An aspartate, exposed on a strand beside a patch of nonpolar side chains, marked one edge of the site on the target, an allene oxide cyclase barrel-like domain-containing protein from Streptomyces. A 79-residue minibinder was varied against this site, each trial starting from the running best. All structures, and all gains, losses and neutral effects, were computed rather than measured.

Target sequence: MMVRRMRAVGLIGVAAATVLLAPAESSLAAGAETGRDGKTAKVIKVTNRLTRVRVLELGGPQPSVGNETIGSGDILDARGKVIGSFAVECTVTQHEPPVTMLQCLSVLDLPEGQIMFHSRQKAGENPTAAVTGGTGAYVGAGGTATFVDLGNREQAVTITLTAKR

Starting binder sequence: MKMSDKEFLFWFKEYYPDILKKYLPDVDFDELDDDTSEEELKEYVEILQEKFGNFDGFKLMFFKQAFPKDVLKILGLDQ

Folding the sequences together gives this model.
């Protein structure tokens, strides 16, 4: 590989991979998709827009086990309309380079109720989270969610709710 | 801030090779050694600064938790 064998490339001409953002589908009329067992799973797609971030050095100087990051902001529908708000709290649970692990708790506050999520992830990775419950229309909710960084302080959220028993 | 360019690169290379591979797969950091000139070291630092210095939002939020403040300062992420 020619670029990899240079001591220094001298000129940094790496074509940036353009992330083409797929528009999030409206979550208010969530579509049905086939689930793992052939049951219909409810899918909700929204965009989180981060407006506040705070780092708390509760465990010690960064990076330290016990440190926390708190983020919050708006939830957008497919048309970019604000339809709710979210918060996320991540705690550093392991810091043994090259591994830094976070455990994250988040809540999406949507018009029909709240959905709650828990995840464990490496720092810098897009998480997959468990749906751990909800309120209102989402009482008894379970399933999974993915959170994909879109840049520009936005994150695509895809929630796959398992069918209620 | 106490890290030289050499200390920063060797520390990053030893402790975060997976991040270098993920974000800069076309750059060969294994070519860095004790005989690498200061100007060549600076070129590598600038590559890292260009790649990571514009991280924002959710990527920055999670990325920062992996690094000491001295490393974040060199990367331009200590805001």
């Amino acid at each position: 590989m020619m670029v990899r064998r240079m001591r220094a490339v001298g000129l940094i001409g790496v074509a940036a991979a353009t992330v083409l953002l797929a528009p999030a589908e409206s979550s208010l009329a969530a579509g049905a998709e086939t689930g793992r067992d052939g049951k219909t799973a409810k899918v909700i797609k929204v965009t989180n827009r981060l407006t506040r971030v705070r780092v708390l050095e509760l465990g010690g100087p960064q990076p330290s086990v016990g440190n926390e990051t708190i983020g919050s902001g708006d939830i957008l529908d497919a048309r970019g309309k604000v339809i709710g708000s979210f918060a996320v709290e991540c705690t550093v649970t392991q810091h043994e380079p090259p591994v830094t692990m976070l455990q994250c708790l988040s809540v999406l506050d949507l018009p029909e109720g709240q959905i709650m999520f828990h995840s464990r992830q490496k720092a810098g990775e897009n998480p997959t989270a468990a749906v751990t419950g909800g309120t209102g229309a989402y009482v008894g909710a379970g399933g999974t969610a993915t959170f994909v960084d879109l840049g520009n302080r936005e994150q695509a959220v895809t929630i796959t709710l398992t069918a209620k028993r | 801030m106490k890290m030289s360019d050499k200390e920063f690169l060797f520390w990053f290379k030893e402790y975060y090779p997976d991040i270098l591979k993920k974000y800069l797969p076309d750059v060969d950091f294994d070519e860095l050694d004790d005989d690498t000139s200061e100007e060549e070291l600076k070129e590598y630092v600038e590559i890292l600064q260009e790649k990571f210095g514009n991280f924002d939002g959710f990527k920055l939020m999670f990325f920062k938790q992996a690094f000491p403040k001295d490393v974040l300062k060199i990367l331009g992420l200590d805001q």

Helix 4 of the binder supplied most of the starting interface. Its K59 formed a salt bridge with that aspartate, target D149, while F58 lay against target N48, L50, F86, R153, E154 and Q155. Binder M61 covered target L50, V53, T69 and V88, binder F62 met target L102, and binder Q65 hydrogen-bonded to target T69. The backbones of binder K64 and F67 hydrogen-bonded to target Q62, and binder K69 paired with target E57. Binder Y15 and Y16 rested on target P97 and P98, respectively.

Trial 1 made the change F67→Q, and the predicted binding verdict was strongly unfavorable. Binder F67, in the loop after helix 4, had hydrogen-bonded to target Q62, whereas the variant could not be placed reliably on the target. Because glutamine could make the same backbone bond, the loss suggested that a nonpolar side chain helped hold this loop in shape.

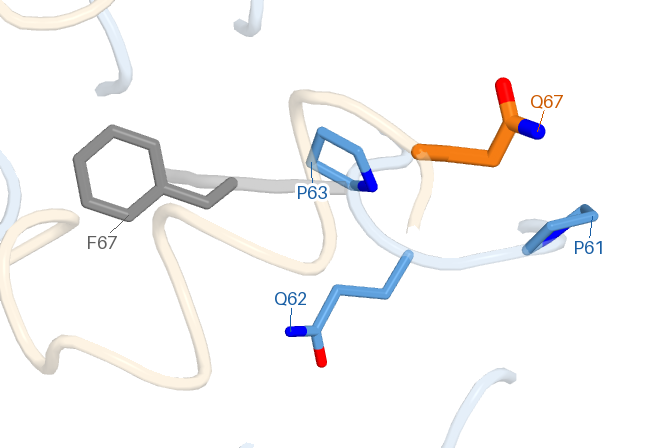
F67→Q laid onto the earlier pose near target P61, Q62 and P63, with the old side chain gray, the new one orange and target residues blue. Only one of the repeated predictions is pictured each time, with dashes for its possible hydrogen bonds; the discussion ignores those that don't recur across predictions.

In trial 2, the I47→L variant was expected to bind on par with the running best and was not kept. The isoleucine, in binder helix 3, only grazed target V9 and I12, and the leucine made no lasting contact. A new hydrogen bond from binder Q65 to the backbone of target E68 brought no evident benefit.

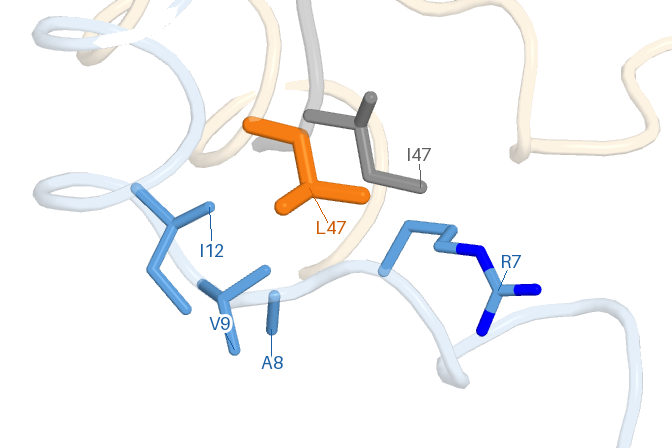
I47→L, shown with target R7, A8, V9 and I12.

Trial 3 combined P25→K and G57→W, and the variant's modelled binding underperformed the running best. Of these binder loop residues, P25 had made no stable contact and G57 had brushed target L50 and R153. The variant had no dependable pose. Tryptophan may have crowded the entry to helix 4, although its effect could not be separated from the loss of the proline.

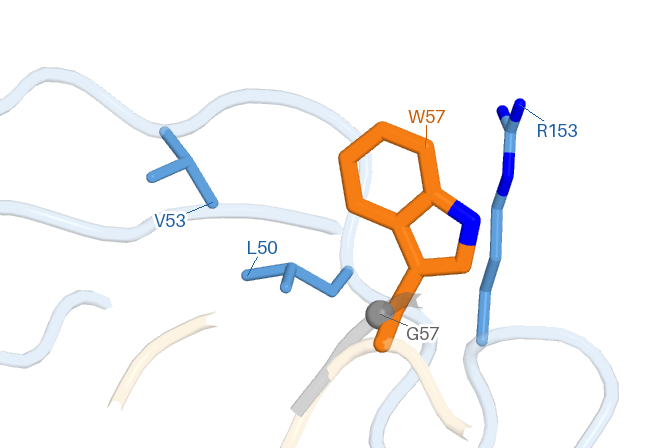
G57→W, shown with target L50, V53 and R153.

Within the binder, the E31→K change of trial 4 did not appreciably alter predicted affinity and was set aside. The loop glutamate had leaned on target M6 and R7, and the lysine held neither. Tolerance of a charge reversal suggested that this contact near the target's N-terminus contributed little.

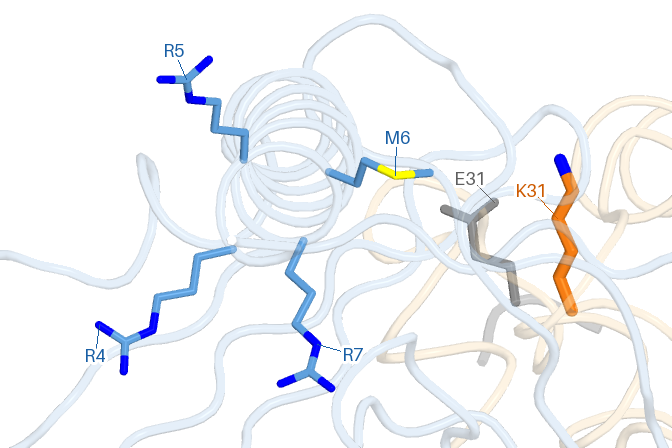
E31→K, shown with target R4, R5, M6 and R7.

For variant E31→I in trial 5, computed target affinity was similar to that of the running best. Isoleucine also gave up target M6 and R7, while binder F63 gained contact with target G124 and binder Q65 bonded to the backbone of target E68. Acidic, basic and nonpolar side chains thus served about equally, and the glutamate stayed.

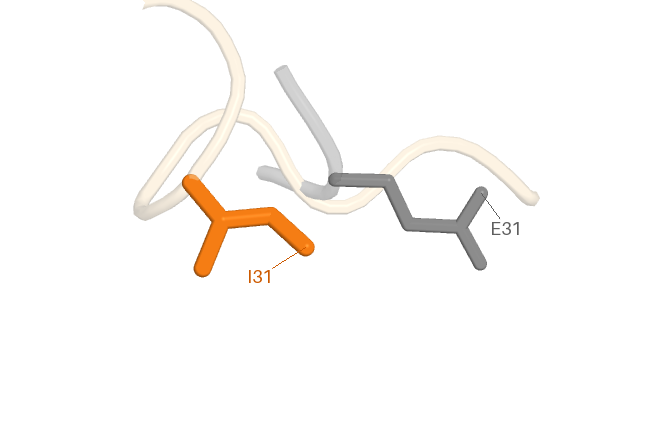
E31→I, with the old binder laid onto the new pose and no target residue close enough to draw.

Trial 6, pairing F58→T with P68→W, read as a large loss in predicted affinity. Binder F58 had spanned the patch around target L50 and F86, and loop residue P68 had sat against target P63. No reliable pose emerged for the variant. Threonine was probably too small to replace the aromatic ring, but a bulky tryptophan in place of the rigid proline could also have contributed.

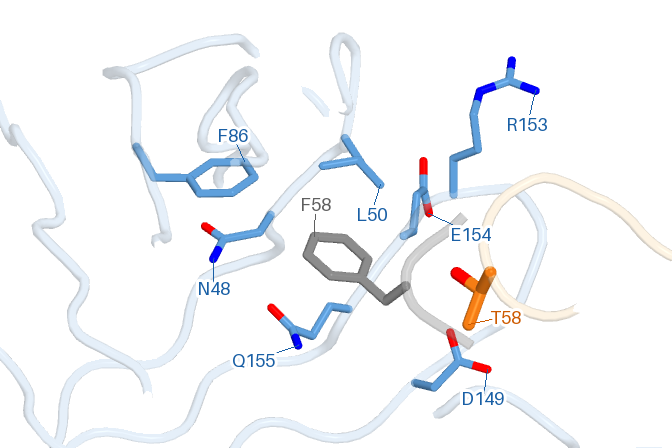
F58→T laid onto the earlier pose, with target N48, L50, F86, D149, R153, E154 and Q155.

For A66→R in trial 7, the predicted binding verdict was neutral, and the change was dropped. The helix 4 alanine had only skimmed target P63, H95, T100 and A123, whereas arginine packed against A123. The binder shifted, gaining hydrogen bonds to target N67 and P61 but losing the bond from its K64 to target Q62 and some packing on target L102 and P63. These effects may have cancelled.

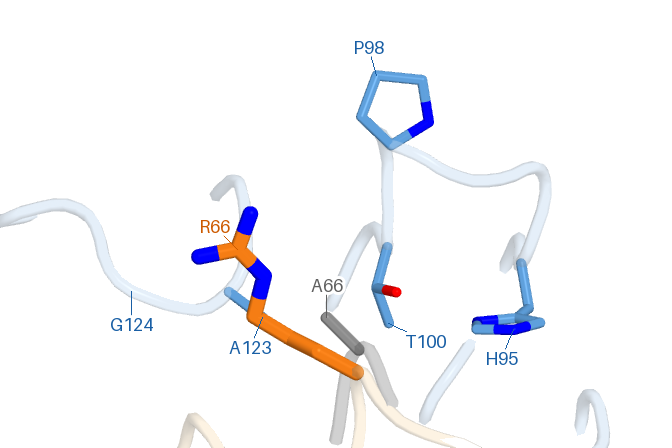
A66→R, shown with target H95, P98, T100, A123 and G124.

In trial 8, the variant carrying Y16→F and F67→N was expected to bind far more weakly than the running best. The original binder loop residues had contacted target P98 and Q62, respectively, and the variant's placement was uncertain. The resemblance to trial 1 cast suspicion on the polar amide at position 67, though this pair alone could not establish the cause.

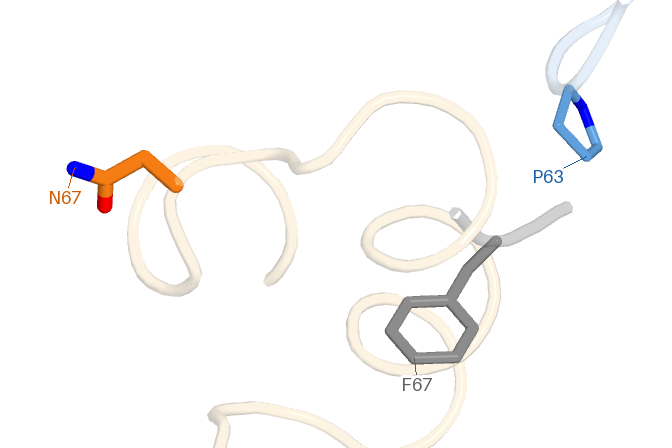
F67→N laid onto the earlier pose, with target P63.

Trial 9 tested Y16→F alone, and its modelled binding paralleled the running best, which remained the starting design. Without the hydroxyl, the ring no longer held steadily to target P98, while binder F63 gained contact with target G124. This tolerance pointed to F67→N as the likely source of the loss in trial 8.

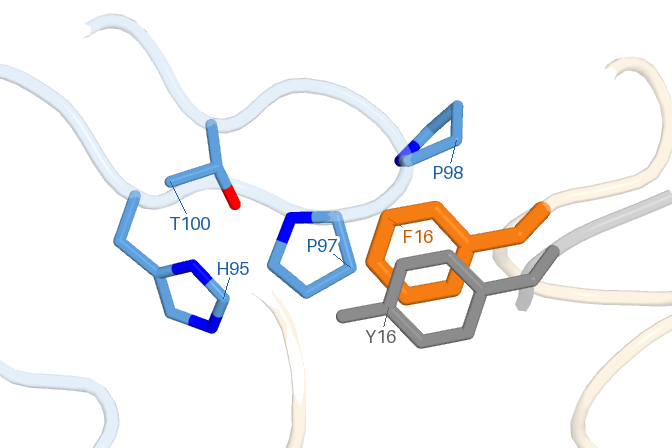
Y16→F, shown with target H95, P97, P98 and T100.

In trial 10, the K64→Q change within binder helix 4 increased predicted affinity and was carried forward. The backbone hydrogen bond to target Q62 persisted, and binder F63 settled against target G124. That contact had also appeared in neutral trials, so it did not readily explain the gain. An uncharged side chain may simply have been better suited to the surface near target V53 and V55.

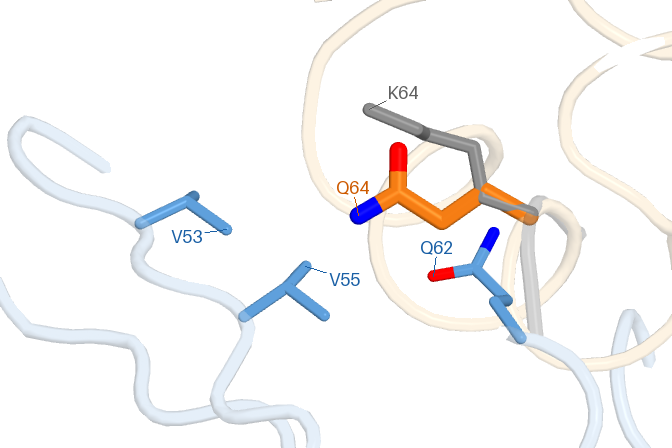
K64→Q, shown with target V53, V55 and Q62.

For variant A66→M in trial 11, computed target affinity was higher, making it the running best. The alanine had by then been resting on target T100, and methionine reached target A123 instead. Binder K59 lost its salt bridge but stayed against target D149, and binder E31 and F63 released target R4 and G124. Since arginine had reached A123 without benefit, methionine's nonpolar character plausibly mattered as well as its length.

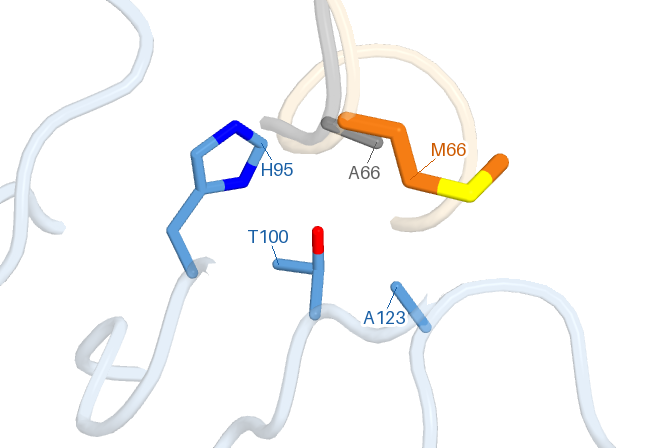
A66→M, shown with target H95, T100 and A123.

Trial 12 brought together K51→M, F58→T and K59→H, and the computed estimate was a large loss in affinity. Binder M51 in helix 3 gained contact with target V9, and T58 and H59 both hydrogen-bonded to target D149. However, the broad packing of binder F58 disappeared, the pose moved, and binder Q64 lost its bond to target Q62. Together with trial 6, this suggested that the ring was hard to replace, although F58→T was not isolated in either.

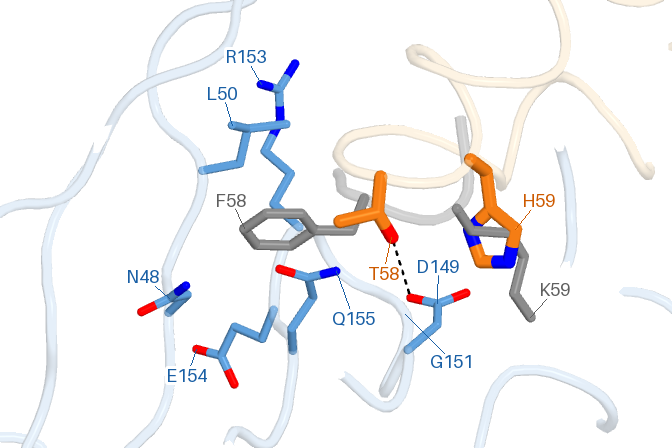
F58→T and K59→H, shown with target N48, L50, D149, G151, R153, E154 and Q155.

For I47→L, F62→N and F67→L in trial 13, the predicted binding verdict was favorable, and all three were kept. Binder L47 remained without stable contact. In helix 4, N62 touched target G124 where phenylalanine had met target C90 and L102, and L67 preserved the backbone bond to target Q62. Salt bridges formed from binder D56 to target R153 and from binder K59 to target D149, while the losses included the hydrogen bond from binder Q65 to target T69. No single change could be credited, but the tolerance of leucine fitted a need for nonpolar character at position 67.

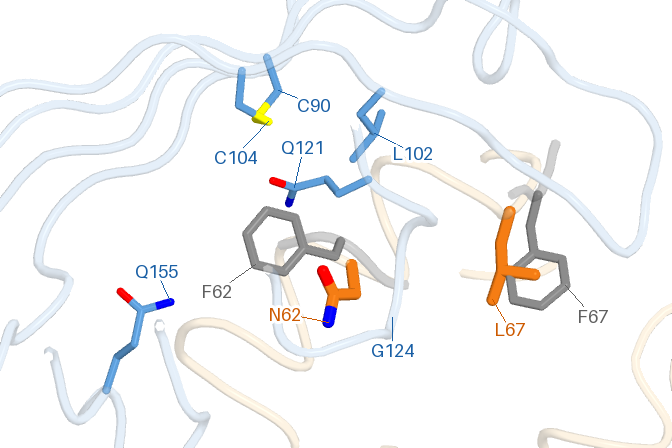
F62→N and F67→L, shown with target C90, L102, C104, Q121, G124 and Q155.

In trial 14, the M1→N variant was expected to bind about as well as the running best and was not retained. Neither side chain at the binder's N-terminus engaged the target steadily, so the added polarity presumably had nothing to act on.

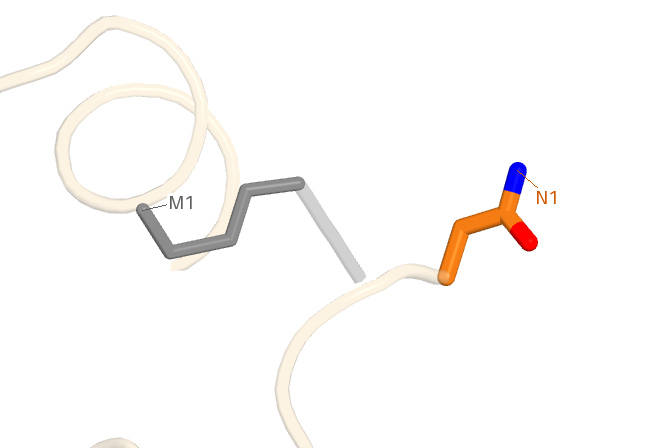
M1→N, with the old binder laid onto the new pose and no target residue within drawing range.

Trial 15 combined W11→Y and E40→S, and the variant's modelled binding outperformed the running best, which it replaced. In binder helix 1, tyrosine lightly touched target Q62 and P97 where tryptophan had made no lasting contact. Position 40 in helix 3 had no stable partner before or after. The pose shifted, bringing binder P68 against target Q62 but separating binder Y16 from target P97 and binder F58 from target F86, and breaking the backbone bond from binder Q64 to target Q62. These contacts did not clearly account for the gain.

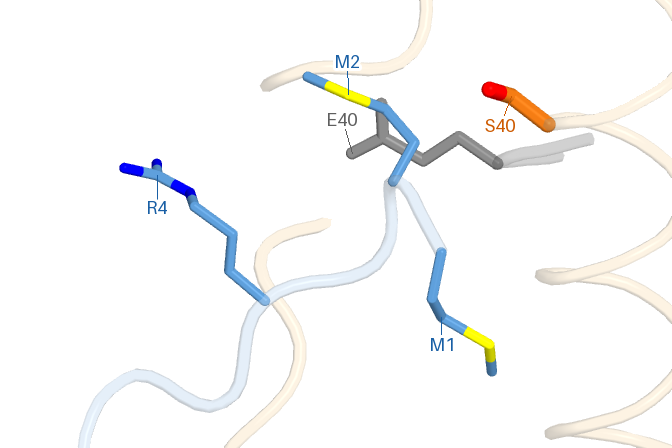
E40→S, shown with target M1, M2 and R4.

Within the binder, the I19→L, K51→T and K59→G changes of trial 16 decreased predicted affinity. Position 19 in helix 2 stayed out of contact, and T51 only grazed target R7. Glycine at position 59 removed the salt bridge to target D149, and the pose moved. The lost charge pair, along with glycine's tendency to loosen helices, offered the likeliest explanation.

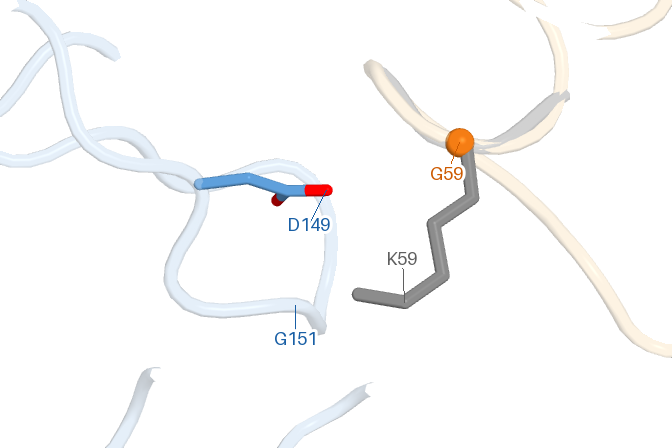
K59→G, shown with target D149 and G151.

For variant D34→E in trial 17, computed target affinity was similar to that of the running best, and the change was not adopted. The longer acidic side chain left this binder loop position without a steady partner. Added packing between binder K69 and target E57 made no evident difference.

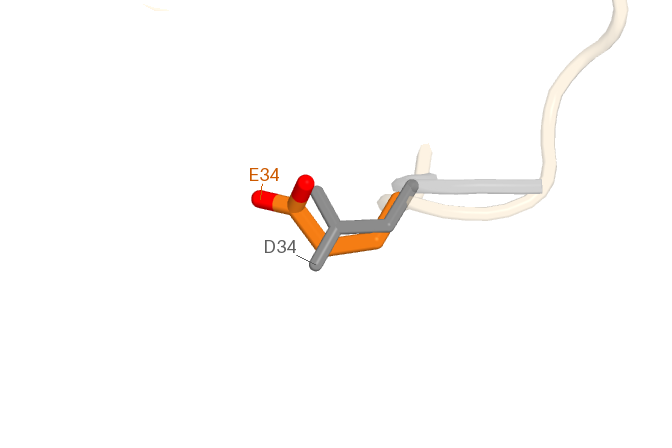
D34→E, with no target residue near enough to draw.

Trial 18, pairing Y23→H with K59→G, read as a loss in predicted affinity. Position 23 in binder helix 2 made no stable contact in either form, while G59 again reduced the salt bridge with target D149 to a glancing touch. Two losses with different accompanying changes implicated the glycine. Because trial 11 had improved without the bridge, lysine's packing and support of the helix may have counted alongside its charge.

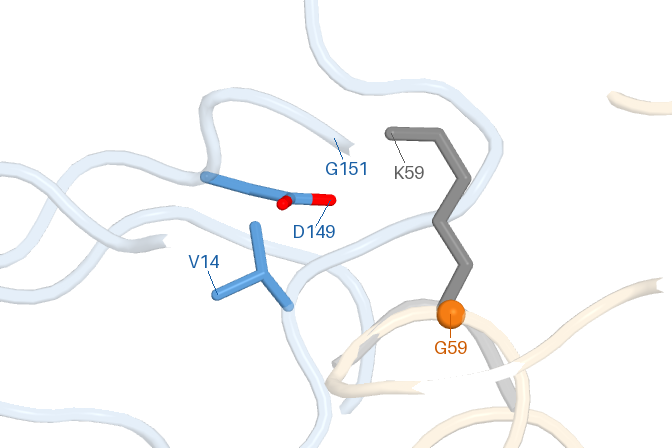
K59→G, shown with target V14, D149 and G151.

The best design overall came from trial 15 and was predicted to bind far better than the start, with a confidently modelled interface. It carried W11→Y, E40→S, I47→L, F62→N, K64→Q, A66→M and F67→L.

Final binder sequence: MKMSDKEFLFYFKEYYPDILKKYLPDVDFDELDDDTSEESLKEYVELLQEKFGNFDGFKLMNFQQMLPKDVLKILGLDQ

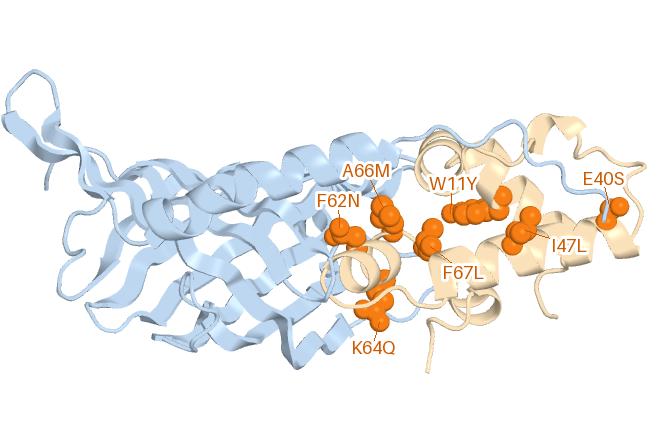
The whole final complex, with the target pale blue, the binder pale orange and side chains that differ from the start as orange spheres.

The predictions favored a binder that laid helix 4 across the target's strands, with nonpolar packing flanked by charge pairs. They preferred a large aromatic side chain at binder position 58, against target L50, R153, E154 and Q155, and lysine at 59, facing target D149. The individually supported gains were an uncharged glutamine at 64, which finally rested on target V55, and a long nonpolar methionine at 66, against target A123. Position 67 appeared to need a hydrophobic residue, either phenylalanine or leucine, whereas position 62 did not require a ring.

The final interface also held binder M61 on target V53 and T69, binder Q65 once more hydrogen-bonded to target T69, binder P68 on target Q62 and P63, and binder Y15 and Y16 on target P97 and P98. Salt bridges joined binder D56 and K69 to target R153 and E57, respectively. Of these positions, only 16 was varied alone, and it accepted phenylalanine. Single changes at binder positions 1, 31, 34 and 47 offered little. The predictions argued against polar amides at 67 and, on evidence from combined changes, against threonine at 58, glycine at 59 and possibly tryptophan at 57 or 68.